Our target is the nitrogen fixation nifHD1 region GlnB-like protein 2 from Methanosarcina barkeri: MKEVTAVVRPNKMSVTKDALDKIGYRRMTAIPVLGKGKQRGISGELNFYIQPKLLAKRYSTGMKYIPKRLLSIVVNDEDVDQVIKTIIGVNQTAQIGDGKIFVESIDEVIRIRTGEKGELALK

Our starting binder is a nanobody of 117 residues: QLQLVESGGGLVQAGGSMRLSCAASGFSDDFNVGWHRQAPGKQRELVAKIFGGYLEYDDSVKGRFTISRDNTKNTVYLQMNSLKVEDTAVYYCAATEVRRGKLNIYWGQGTQVTVSS

Folding the sequences together gives this model.
Amino acid sequence: MKEVTAVVRPNKMSVTKDALDKIGYRRMTAIPVLGKGKQRGISGELNFYIQPKLLAKRYSTGMKYIPKRLLSIVVNDEDVDQVIKTIIGVNQTAQIGDGKIFVESIDEVIRIRTGEKGELALK
Amino acid sequence: QLQLVESGGGLVQAGGSMRLSCAASGFSDDFNVGWHRQAPGKQRELVAKIFGGYLEYDDSVKGRFTISRDNTKNTVYLQMNSLKVEDTAVYYCAATEVRRGKLNIYWGQGTQVTVSS
């Protein structure tokens, strides 16, 4: 099993979720985060309740952190390439800020409610 | 092996129409493909992309440009209508393929589109 973690643009989360759903992956974790990079960021501390107009108008110069979404999905090894292709297919623009995908091995998944392990816990 | 060949560029008057073609060979049936453009002195930018049923357009071309795919010919088209001088650029076809966790990006050679006033 692999964990696929992607850092994507906030405005791409809805289409990313929809695209992953179409290939059978409905269960994922998504978190608002700050990303540091070459893209210009927002001055000040980002929190979960930042208003969209503050993101769009006032902070084109300043600190180098930019709002992003982190998503995490655990998949079987044979599905990793399809999941990566899907995330890229809806997120890639070939511009700075497209984000990153991380792939890490997962030793075990356990459903807290039932104690089910592995693939049974992913359903 | 994997090749992208653009065609259909040239000179067109403002307000006119043009269709670009990108013939892809060696790619899988569901490959990720799009059109990018680079105007003189500017960074290359996404114009339109198609992946499965997902379509995306740059705001500057919405309503004027249409991307489509003919899977039987493994060809992607960019129909450009109501062309403006600002659309003058080299247009590139690009495709992305993932195999065994490795991402490869393939670019065509580019085709010049010149829109005259």

We number each chain sequentially, without an antibody scheme. The site centers on a helical stretch of the target from V80 to N91 and the loop from Q92 to Q95, joined by target K12, V15, K22 and V103. Every structure and every effect on binding here is computed, and none has been tested at the bench. Each design mutates the best one so far, which we call the incumbent.

## Design 1: K49E and L103V

The model suggests that K49E with L103V leaves affinity far lower than before. In the starting binder, K49 in CDR2 hydrogen bonds to the backbone of target I88, G89 and Q92, while L103 in CDR3 rests against target I88. The mutant cannot be placed reliably. Lysine can donate hydrogen bonds to carbonyls at a helix end and glutamate cannot, so K49E is our suspect, though it isn't isolated. We keep the starting binder.

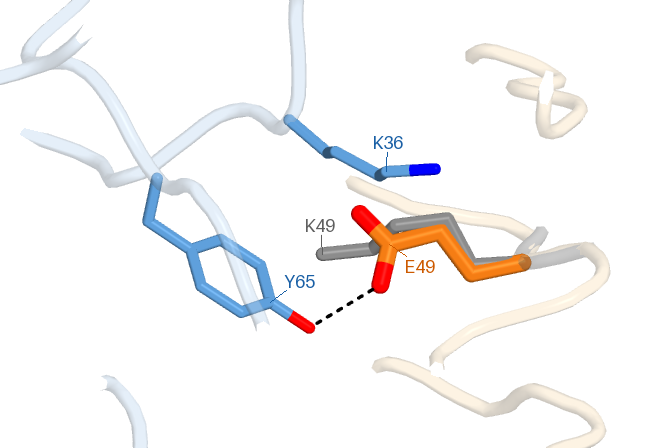
K49E, with the old binder laid onto the new pose, shows the old side chain in gray, the new in orange, and target K36 and Y65 in blue. Dashes in these pictures mark polar contacts in a single prediction; only those that persist from model to model count as bonds in the text.

## Design 2: E56W

E56W makes predicted binding stronger. This CDR2 position trades a salt bridge with target K12 for packing against target T93. Binder L46 and F51 pick up target A94 and V90 respectively, although some hydrogen bonds from binder K49 and T96 disappear. The added packing plausibly outweighs those losses, and this becomes the incumbent.

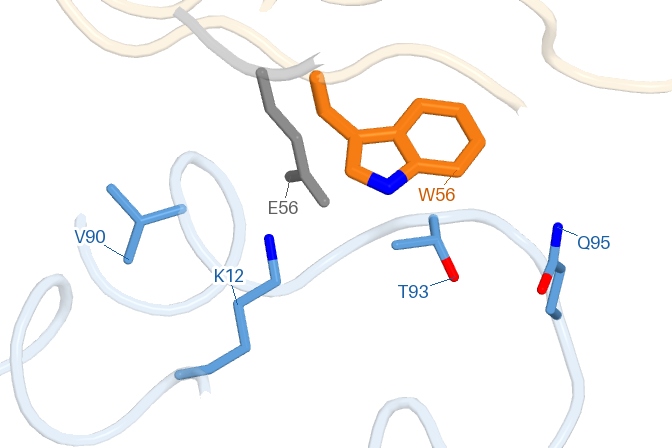
E56W is shown with target K12, V90, T93 and Q95.

## Design 3: N32Q and R100N

Against the target, the N32Q and R100N variant is predicted to perform on par with the incumbent. In CDR1, N32 only grazes the target, whereas glutamine reaches a hydrogen bond with target Q92. In CDR3, position 100 holds target D81 through its own backbone, which asparagine does too. The new hydrogen bond brings no evident benefit, and the incumbent stays.

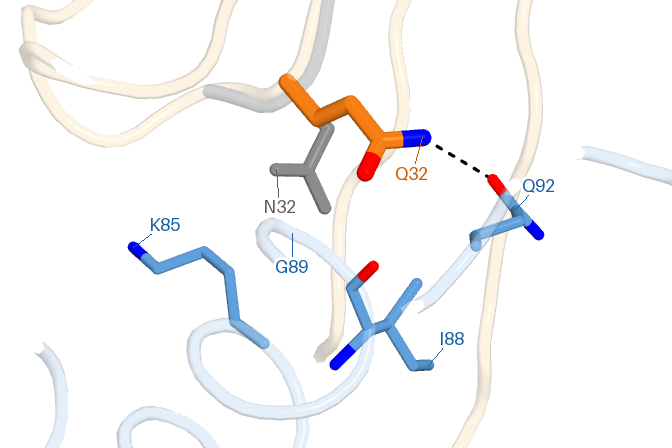
N32Q is shown with target K85, I88, G89 and Q92.

## Design 4: K49V and R99N

The model suggests that K49V with R99N leaves affinity much lower. Valine cannot make the lysine's hydrogen bond to the backbone of target G89. The pose shifts, and binder L46 loses target T93 and A94. Position 99 in CDR3 merely brushes target D81 either way, so suspicion again falls on losing K49. We keep neither mutation.

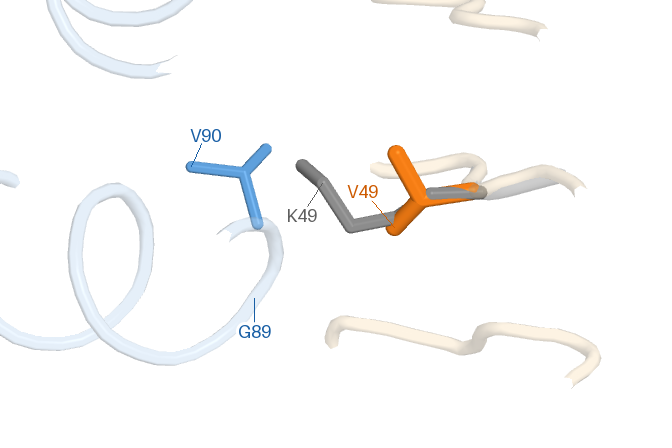
K49V is shown with target G89 and V90, the old binder laid onto the new pose.

## Design 5: F51H and W56Y

Together, F51H and W56Y make modeled binding weaker. F51 in CDR2 lies across target K85, T86, G89 and V90, and the smaller, more polar histidine gives up V90. Tyrosine at 56 still meets target T93. Less hydrophobic coverage is a reasonable explanation, with either mutation possibly contributing. The incumbent stands.

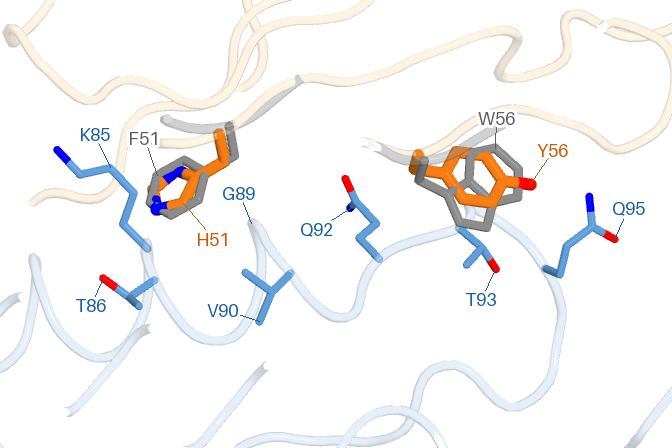
F51H and W56Y are shown with target K85, T86, G89, V90, Q92, T93 and Q95.

## Design 6: G53D and G101M

The G53D and G101M variant is predicted to outperform the incumbent. Position 53 in CDR2, previously without a steady contact, now forms a salt bridge with target K22. In CDR3, M101 keeps the backbone hydrogen bond to target D81 and lays its flexible side chain against target K2, V80, I84 and V103, a largely hydrophobic patch. Both changes make chemical sense, and we can't divide the credit. We carry both forward.

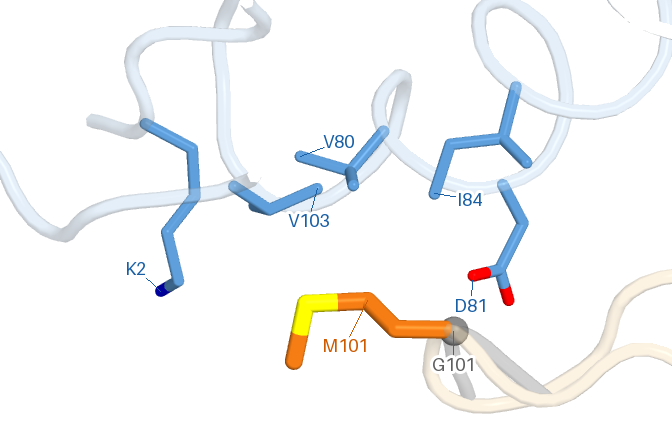
G101M is shown with target K2, V80, D81, I84 and V103.

## Design 7: F51M and W56H

The model suggests that F51M with W56H lowers affinity. Methionine retains target T86 and G89 but loses K85 and V90, while histidine still touches target T93. New CDR1 contacts with target K85 don't make up the difference. A flat phenyl ring may cover this helix better than a flexible chain, though position 56 changes too. Both mutations are dropped.

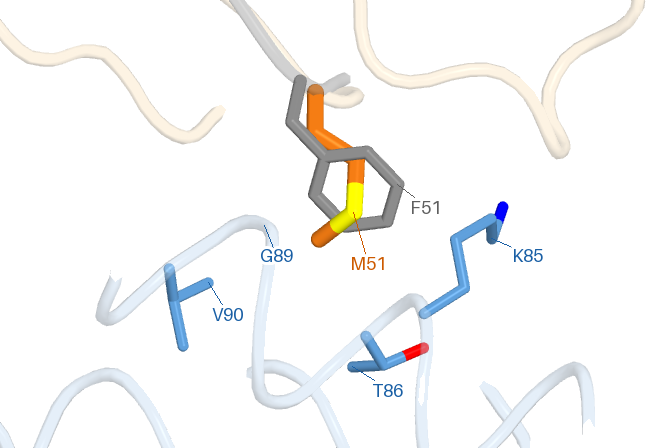
F51M is shown with target K85, T86, G89 and V90.

## Design 8: D29S, F51Y, W56E and M101L

Combining D29S, F51Y, W56E and M101L weakens predicted binding. Binder Y51 loses target V90, and L101 loses target K2 and I84. Binder E56 exchanges target T93 for the K12 salt bridge, while position 29 in CDR1 has no stable contact either way. Thinner packing is a plausible cause, but we can't single out a mutation. We stay with the incumbent.

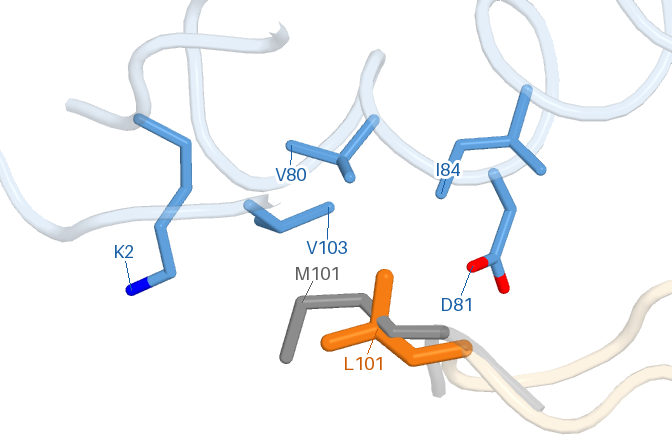
M101L is shown with target K2, V80, D81, I84 and V103.

## Design 9: D30T

The D30T variant performs about as well as the incumbent in the model. In CDR1, aspartate only skims target Q82 and K85, whereas threonine hydrogen bonds to K85. Such a bond may gain little over bonding to water, and D30 stays.

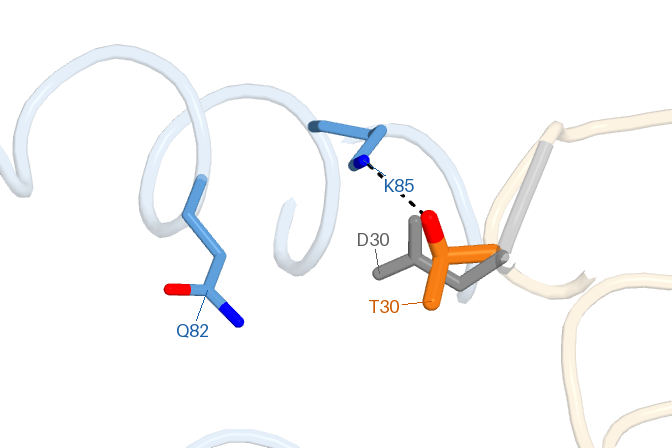
D30T is shown with target Q82 and K85.

## Design 10: N32I and I105M

The model suggests that N32I with I105M leaves affinity slightly higher. Where asparagine hardly reaches the helix, I32 settles against target K85, I88 and G89. Position 105 in CDR3 makes no lasting contact before or after, so the new nonpolar packing is the likelier explanation, though it isn't tested alone. Both mutations enter the incumbent.

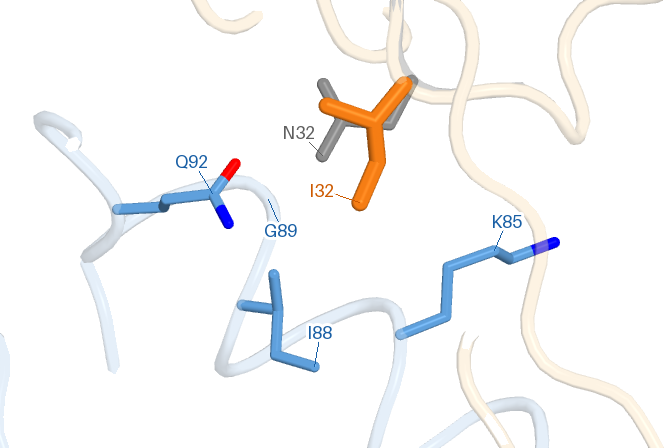
N32I is shown with target K85, I88, G89 and Q92.

## Design 11: D30A, F51N, V98K and R99N

D30A, F51N, V98K and R99N together make computed binding far weaker. In the incumbent, D30 now forms a salt bridge with target K85, F51 covers the helix, and V98 in CDR3 sits against target D81, I84 and K85. Binder R99 is peripheral. The mutant has no trustworthy pose, so we can only infer that stripping these contacts and putting a positive charge near target K85 is costly. We discard it.

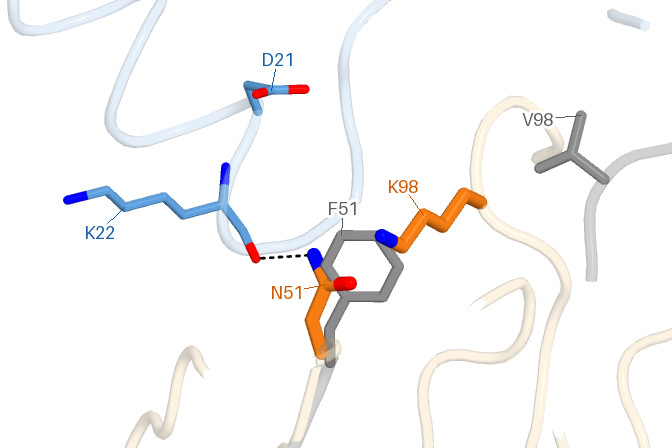
F51N and V98K are shown with target D21 and K22, the old binder laid onto the new pose.

## Design 12: G52V

The G52V variant is expected to perform slightly better than the incumbent. Neither residue at this CDR2 position steadily touches the target, although binder D30 gains packing against target K85. Valine might stiffen the loop, but the contacts don't settle the reason. We keep it.

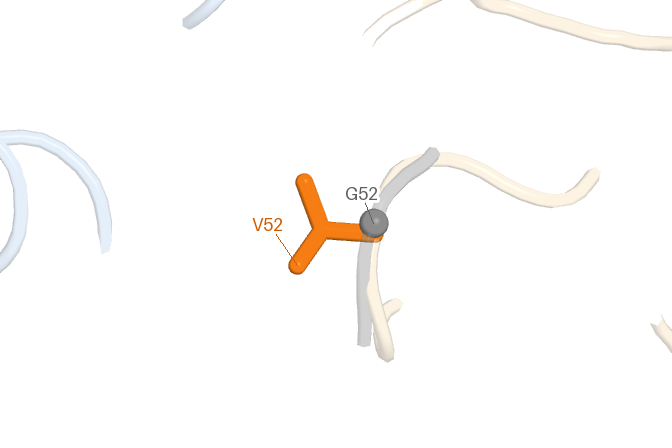
G52V is shown with no target residue close enough to draw.

## Design 13: F51A and L103I

The model suggests that F51A with L103I leaves affinity lower than before. Alanine reduces the ring's broad footprint to a glancing contact with target G89. Binder I103 keeps target I88 and adds I84, so the missing ring seems the likelier cause. The incumbent is unchanged.

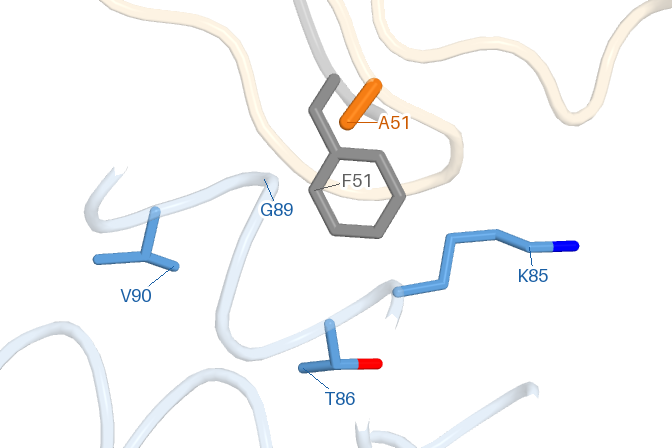
F51A is shown with target K85, T86, G89 and V90.

## Design 14: S28T, F31T, W56E and L103V

S28T, F31T, W56E and L103V together make predicted binding slightly stronger. CDR1 positions 28 and 31 have no steady contacts before or after. Binder E56 leaves target T93 and restores the salt bridge with target K12, perhaps offsetting the like charge of binder K49, now close by. Binder V103 still meets target I88, which supports blaming K49E in our first design. Since tryptophan wins at 56 earlier, we can't credit glutamate alone. We keep the whole set.

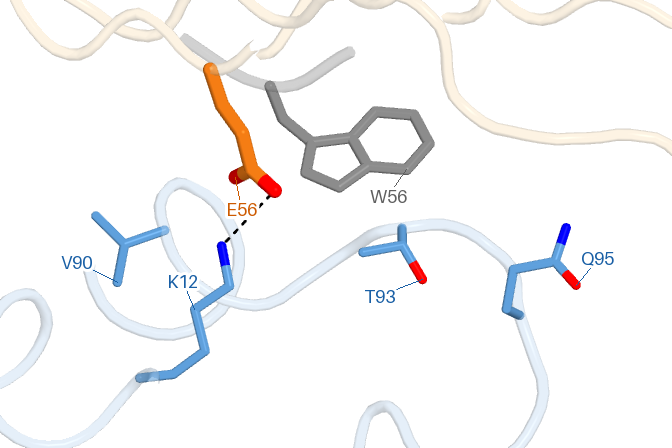
W56E is shown with target K12, V90, T93 and Q95.

## What this target asks of a binder

That last design is our best overall, predicted to bind far better than the start. It carries S28T, F31T, N32I, G52V, G53D, G101M, L103V and I105M: QLQLVESGGGLVQAGGSMRLSCAASGFTDDTIVGWHRQAPGKQRELVAKIFVDYLEYDDSVKGRFTISRDNTKNTVYLQMNSLKVEDTAVYYCAATEVRRMKVNMYWGQGTQVTVSS

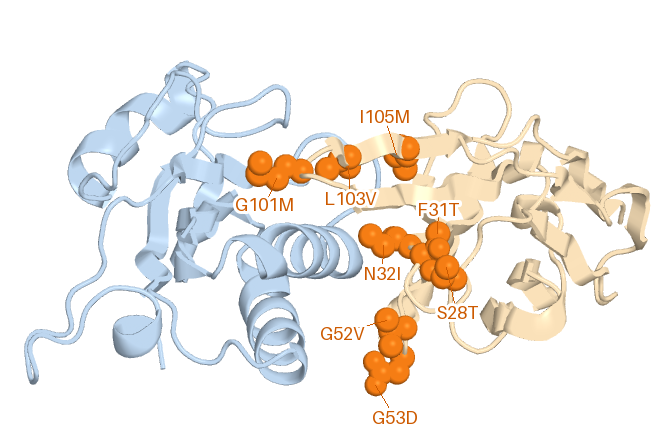
The final complex shows the target in pale blue, the binder in pale orange, and side chains that differ from the start as orange spheres.

The predictions favor a lysine at binder position 49, donating hydrogen bonds to the target backbone where the helix ends, and a phenylalanine at 51 lying across that helix. Every design replacing either fares worse, though always with other mutations present.

Around these, they favor nonpolar binder side chains: I32 and V98 along the helix, leucine or valine at 103 against target I88, and M101 reaching target V80, I84 and V103. The binder backbone at 100 and 101 holds target D81, while framework L46 and W107 meet target T93 and A94. Acidic binder residues at 30, 53 and 56 pair with target K85, K22 and K12 respectively, although threonine at 30 and tryptophan at 56 also serve.

The predictions argue against an acidic or short nonpolar residue at 49, a smaller or more polar one at 51, and, less certainly, a positive charge at 98. They also give us little reason to prefer a design simply because it adds a hydrogen bond.